# Substitutions in a nanobody against TmcE

The target was TmcE, from Actinomycetes.

Target sequence: MFETLKEVLVDKLEADPEEITPEATVEDAGLDSLSIVELSIILEKDHAIAITDDELLAAPTIGDMARLMEERNAAL

Starting nanobody, numbered sequentially along the chain: QVQLQESGGGLVQAGGSLRLSCAASGSFSHVLETDWDRQAPGKQRELVATIYRKGSTEYADSVKGRFTISRDNAKNTVYLQMNSLKPEDTAVYYCNALILMEDGSRVDYWGQGTQVTVSS

Predicted starting complex, target first:
Amino acid sequence: MFETLKEVLVDKLEADPEEITPEATVEDAGLDSLSIVELSIILEKDHAIAITDDELLAAPTIGDMARLMEERNAAL
Amino acid sequence: QVQLQESGGGLVQAGGSLRLSCAASGSFSHVLETDWDRQAPGKQRELVATIYRKGSTEYADSVKGRFTISRDNAKNTVYLQMNSLKPEDTAVYYCNALILMEDGSRVDYWGQGTQVTVSS
């Protein structure tokens, strides 16, 4: 899921690919709170992964977001 | 309320160009995403191009290199520049905008569609 998340962040949300690591924060990647709202919508709409923006913001790192995606995708 | 107004469609010869416009008006916080879709008779609606709030763009393979989506934030208007048009591009073109309302809700709006006809 991390590579899927990275592609969305880079291709759709203007994140710098050099800043996307499992240890990076949202701020490290140059993403704002609206970007997290957009991410939540894209994950549900394009990837059928239901995660709210509040849940994504609660994750400390991008790696943690990817783990949440794996958990929600597996729960299907 | 938000309204999307499409314009710029019409009849054009193969190899020609058209520029479609989609103007958003009303009360809203942000336009998060704008898509152009098209539907030809007897076919499913397909995504043609997307522009995201921060300016990233995506295109269907069938239109890459020929179509360009762009935005004028001062006018709340998204454009689709269509070059090197082919008869296969003939369709009704729809704009769709995902909008963040001032109350925090996220609502999809659709235009009524504009016909593009490319003659050979």

All structures and effects on binding described here were predicted by computation, not measured.

## Y52L + S56D

This double substitution in CDR2 made predicted binding much weaker. Y52 had rested against the target's K12, which S56 also touched while hydrogen bonding to the target's D11 backbone and E14. The mutant could not be placed reliably. Losing the ring or adding negative charge near acidic residues might each have hurt, but the pair did not separate them.

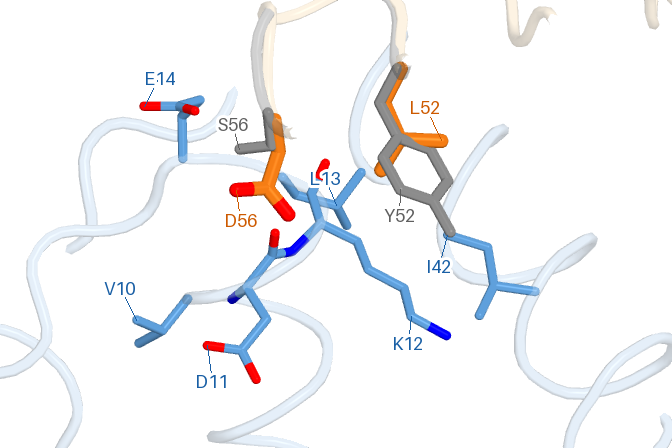
Y52L + S56D laid onto the earlier pose near target D11, K12 and E14, with old side chains gray, new ones orange and target residues blue. Each close-up shows one of several predicted models, with close polar atoms joined by dashes; the text goes by what most predictions agree on, which may be fewer bonds.

## G55Y

Predicted binding was much weaker with tyrosine at CDR2 position 55. The glycine had only grazed the target's E14, and the mutant had no dependable pose. Contacts offered little explanation, though the loop may have needed glycine's backbone freedom.

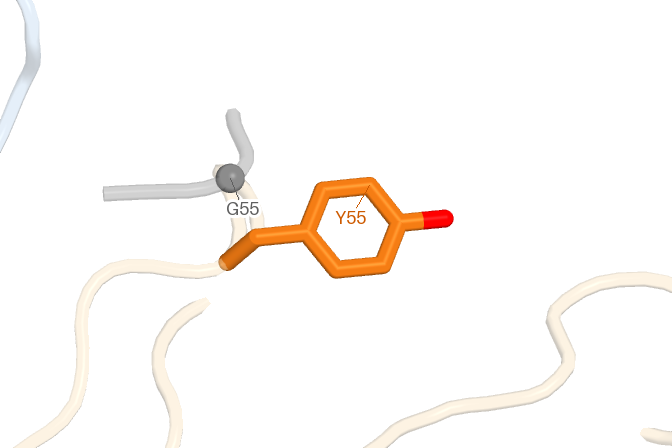
G55Y, with no target residue near enough to draw.

## Y52W + E58D

Together, these CDR2 substitutions left predicted binding about the same. W52 kept the contact with the target's K12 and extended to its E38, I41, I42 and K45. D58 formed a salt bridge with K12, where E58 had simply packed, but lay near the like charge of the target's D46. The binder's R53 also lost its salt bridge to the target's D32. Gains and losses may have cancelled, and the starting design remained the current lead.

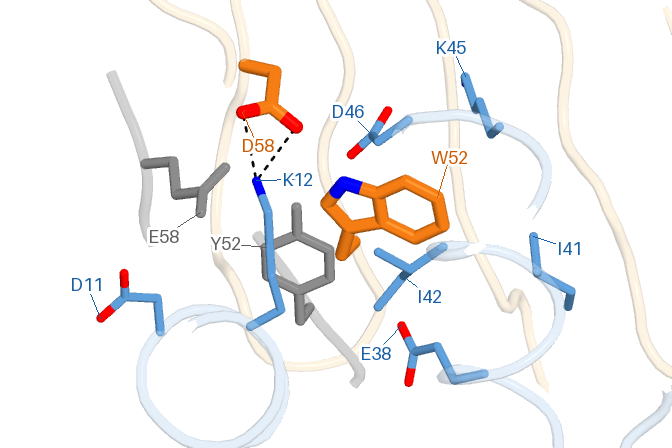
Y52W + E58D among target K12, E38, I41, I42, K45 and D46.

## Y52H

Histidine at position 52 weakened predicted binding, and no trustworthy pose emerged. Its smaller, more polar ring was presumably a poorer partner than tyrosine for the long aliphatic stem of the target's K12.

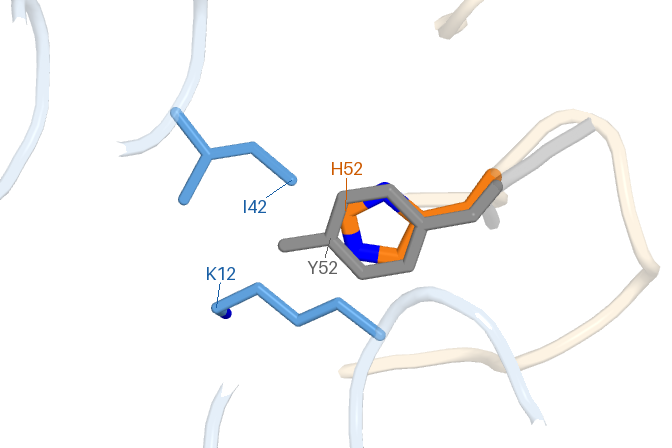
Y52H beside target K12 and I42.

## E33T + G55H

This mutant was predicted to bind more weakly. It removed the CDR1 glutamate that had paired with the target's K45, along with the glycine near the target's E14. Its position on the target was uncertain, and neither substitution could be blamed alone, although replacing G55 had already proved costly.

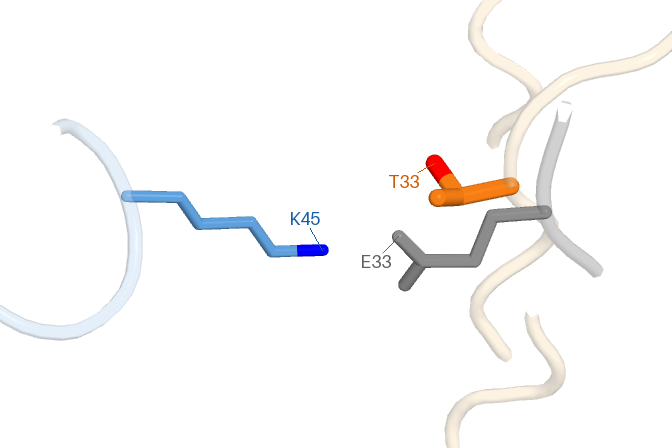
E33T near target K45.

## E33I

With isoleucine at position 33, predicted binding became stronger. The salt bridge to the target's K45 gave way to light contact with its helical residues I41 and I42. That hydrophobic patch probably suited a nonpolar neighbor better than a carboxylate, and the binder still had D35 to pair with K45. E33I became the current lead.

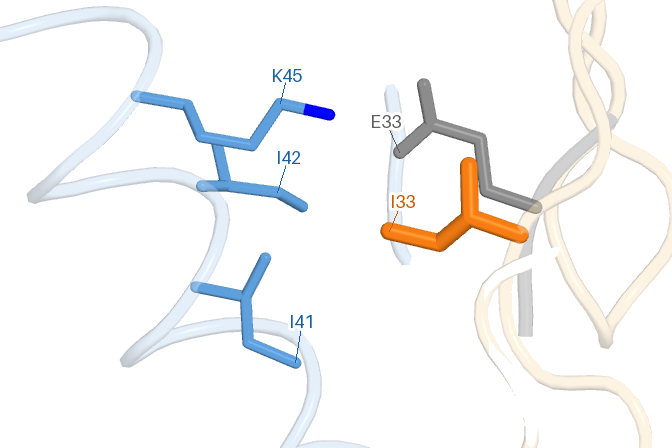
E33I facing target I41, I42 and K45.

## Y52L

On its own, Y52L gave much weaker predicted binding. In the current lead, Y52 lay against both K12 and I42 of the target, whereas the leucine mutant found no convincing pose. Since histidine had also fared poorly and tryptophan had been tolerated alongside E58D, the site appeared to need a large aromatic surface.

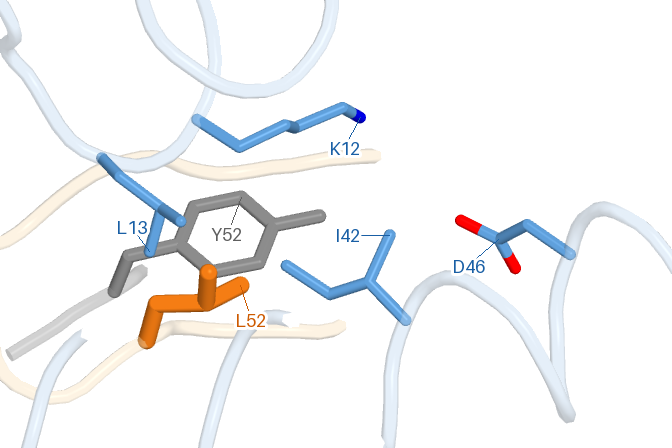
Y52L near target K12, L13, I42 and D46.

## L98Y

Predicted binding strengthened when L98 in CDR3 became tyrosine. Leucine had packed against the target's I41; tyrosine did so too and reached K45, where a ring can lie along the lysine's methylene groups. The binder's I33 also settled against the target's E38 and I41, and R53 gained a backbone hydrogen bond to E38. Fuller packing on this helix was the likely benefit, and L98Y joined E33I in the current lead.

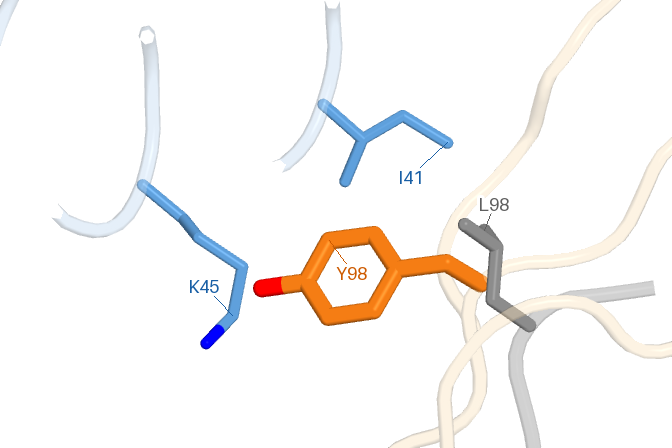
L98Y against target I41 and K45.

## R53Y

Replacing this CDR2 arginine led to weaker predicted binding. R53 had formed salt bridges with the target's D32 and E38 and a hydrogen bond with its S35. Tyrosine lost these, keeping the packing on the target's L34 and the backbone hydrogen bond to E38. New contacts elsewhere, including a hydrogen bond from Y52 to the target's K12, evidently did not make up for removing a positive charge from this acidic site.

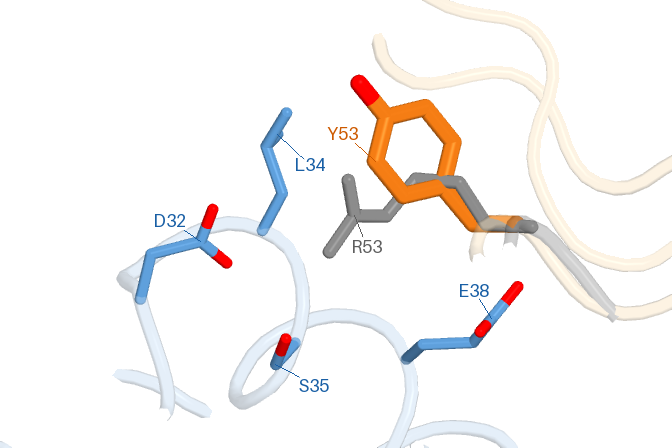
R53Y among target D32, L34, S35 and E38.

## S105R + R106K

This CDR3 pair produced stronger predicted binding. Position 105 made no lasting target contact as either serine or arginine. K106 preserved the arginine's packing on the target's V37, hydrogen bond to S40 and salt bridge to D53, and added packing on I41. Lysine may have fitted better, or R105 may have helped through long-range attraction to an acidic target, but neither was tested alone. Both were carried into the current lead.

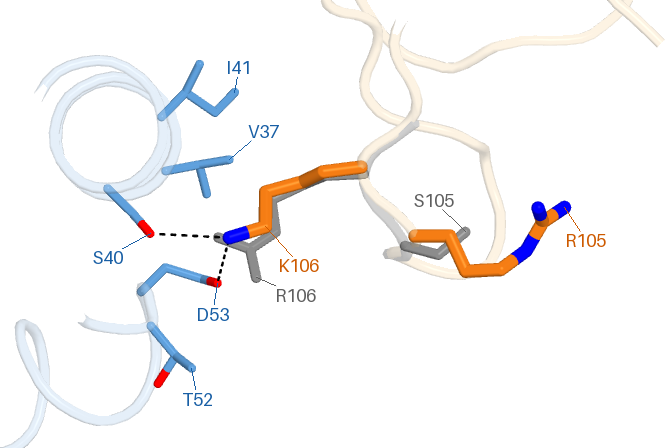
S105R + R106K near target V37, S40, I41, T52 and D53.

## S56A

Alanine at position 56 made little difference to predicted binding. Removing the hydroxyl cost hydrogen bonds to the target's D11 backbone and E14, while packing on K12 and the bond from the binder's backbone to E14 survived. The hydroxyl apparently contributed little, perhaps because water could replace it. The current lead kept serine.

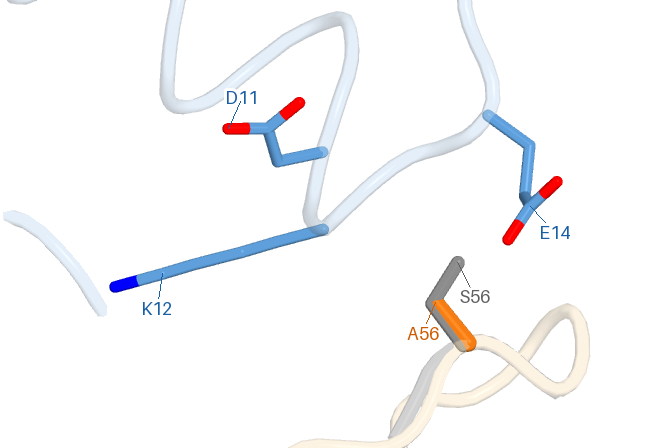
S56A beside target D11, K12 and E14.

## I33Y

Predicted binding became much weaker with tyrosine at position 33. Isoleucine had nestled against the target's E38, I41 and I42, while the ring touched I41 and K45. The binder's R53 lost its links to the target's D32 and S35, and the binder's L32 moved from V37 to I41 on the target. The ring was probably too bulky here and disturbed neighboring interactions.

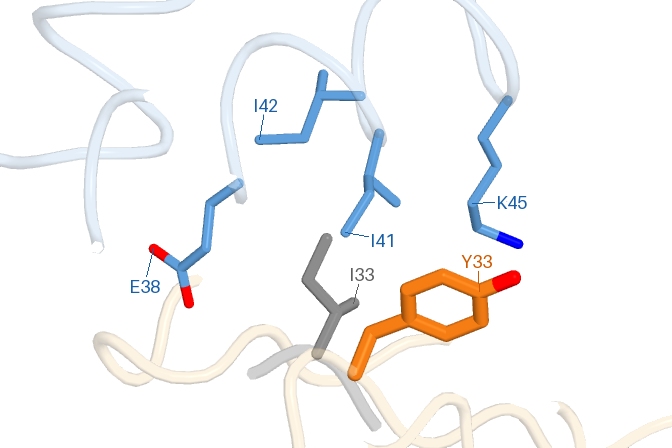
I33Y among target E38, I41, I42 and K45.

## D108S

This CDR3 substitution left predicted binding essentially unchanged. Neither aspartate nor serine had a persistent contact with the target, and removing a negative charge here brought no evident benefit. The current lead retained D108.

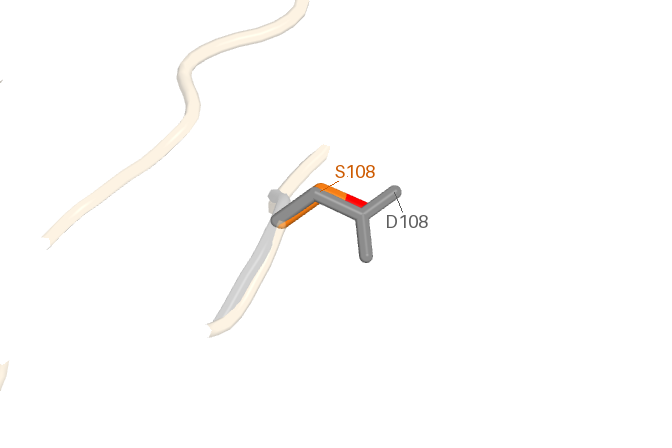
D108S, with no target residue within drawing range.

## D35W

The D35W mutant showed weaker predicted binding. The CDR1 aspartate had formed a salt bridge with the target's K45, against which tryptophan could only pack. The binder's L32 and I33 also lost contact with the target's V37 and E38, respectively, and K106 lost its hydrogen bond to the target's S40. Both the missing charge and the added bulk may have mattered.

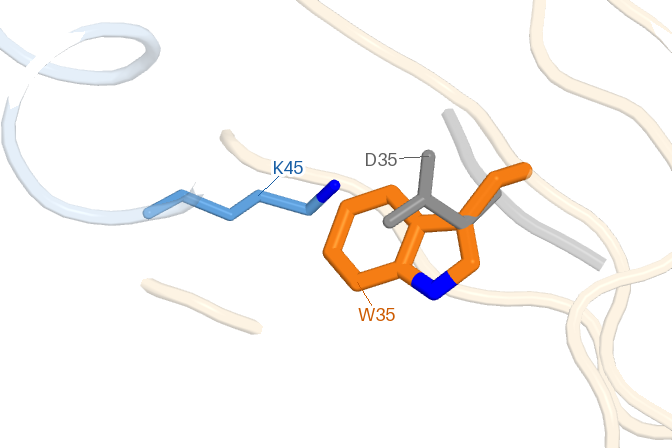
D35W next to target K45.

## K54H + L100F

Predicted binding was much weaker for this combination. In CDR2, H54 still touched the target's E14 but lacked the lysine's hydrogen bond to the target's G30 backbone. In CDR3, F100 pressed against the target's L34 and V37, which leucine had only brushed. Reduced positive charge beside acidic loops or crowding by the phenyl ring could have been responsible; the mutant did not distinguish them.

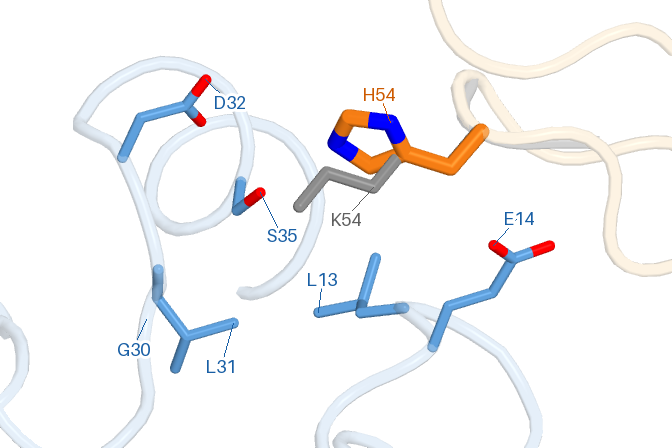
K54H near target E14, G30, L31 and D32.

## L32W

Tryptophan at CDR1 position 32 resulted in much weaker predicted binding. Leucine had touched the target's V37, whereas the indole spread across L34, V37, E38 and I41 and hydrogen bonded to the L34 backbone. However, the binder's K106 lost its contacts with the target's S40 and I41, and K54 lost its bond to the target's G30. The large ring seemed to make room for itself at other residues' expense.

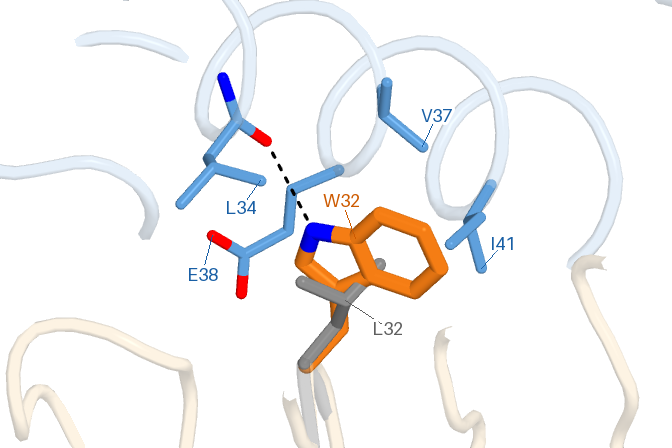
L32W across target L34, V37, E38 and I41.

## I33L

Predicted binding held roughly steady with leucine at position 33. It kept the packing on the target's E38 and I41, exchanged I42 for K45, and added a backbone hydrogen bond to E38. The binder's R53 lost its salt bridge to E38, while Y52 gained packing there. A medium-sized aliphatic residue seemed to suffice with either branching pattern, and isoleucine stayed in the current lead.

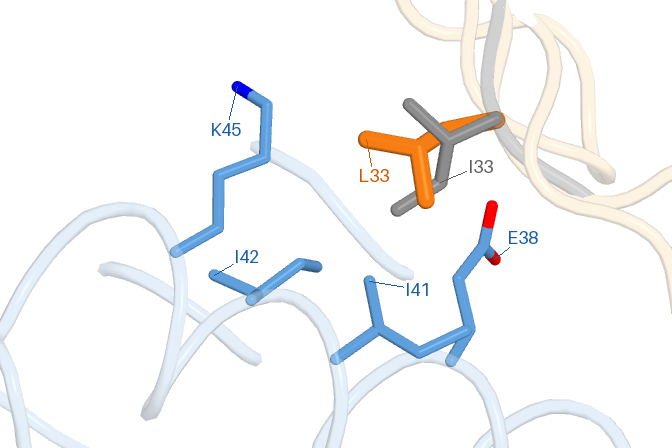
I33L beside target E38, I41, I42 and K45.

## K106F

Phenylalanine at position 106 left predicted binding much weaker. It packed on the target's V37 and I41 as lysine had, but could form neither the hydrogen bond to S40 nor the salt bridge to the target's D53. The binder's K54 also lost its bond to the target's G30. Since arginine and lysine had both served at 106, the charged tip was probably the important feature.

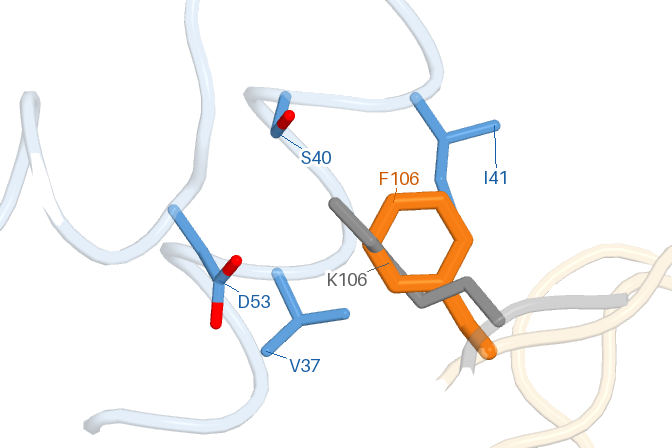
K106F near target V37, S40, I41 and D53.

## S56I

Isoleucine at position 56 had no appreciable effect on predicted binding. It replaced the serine's hydrogen bonds with packing against the target's D11, K12 and E14, and the bond between the binder's K54 and the target's G30 disappeared. As with alanine, the serine's hydrogen bonds appeared dispensable, and the current lead stood.

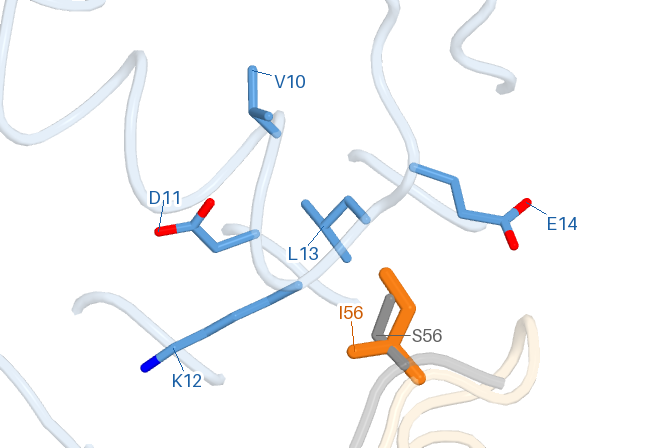
S56I alongside target D11, K12 and E14.

## The final design

The best design overall carried E33I + L98Y + S105R + R106K. Its predicted binding was much stronger than that of the starting nanobody, and its interface was modelled with confidence.

Final sequence: QVQLQESGGGLVQAGGSLRLSCAASGSFSHVLITDWDRQAPGKQRELVATIYRKGSTEYADSVKGRFTISRDNAKNTVYLQMNSLKPEDTAVYYCNAYILMEDGRKVDYWGQGTQVTVSS

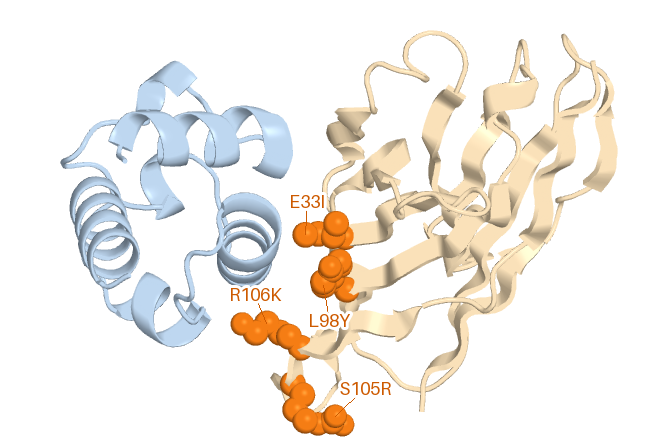
The final complex, with the target pale blue, the binder pale orange and side chains that differ from the start shown as orange spheres.

## What TmcE wants from a binder

The predictions favored closely fitted packing on the target helix bearing V37, I41 and I42. On the binder, that meant isoleucine or leucine at 33, tyrosine at 98 across the target's I41 and K45, and a large aromatic residue at 52 against the target's K12 and I42.

Around this core, they favored complementary charges: the binder's R53 toward the target's D32 and E38, a basic residue at 106 toward the target's D53, and the binder's D35 toward K45. The best design had K106 together with R105, and their separate contributions remained unknown. Binder positions 56 and 108 tolerated the uncharged single substitutions tried.

The predictions argued against large rings at binder positions 32, 33 and 35, smaller side chains at 52, and aromatic replacements for G55, R53 or K106. K54H + L100F was also unfavorable as a pair. Added contact did not reliably strengthen predicted binding, particularly when neighboring residues lost their own hold on the target.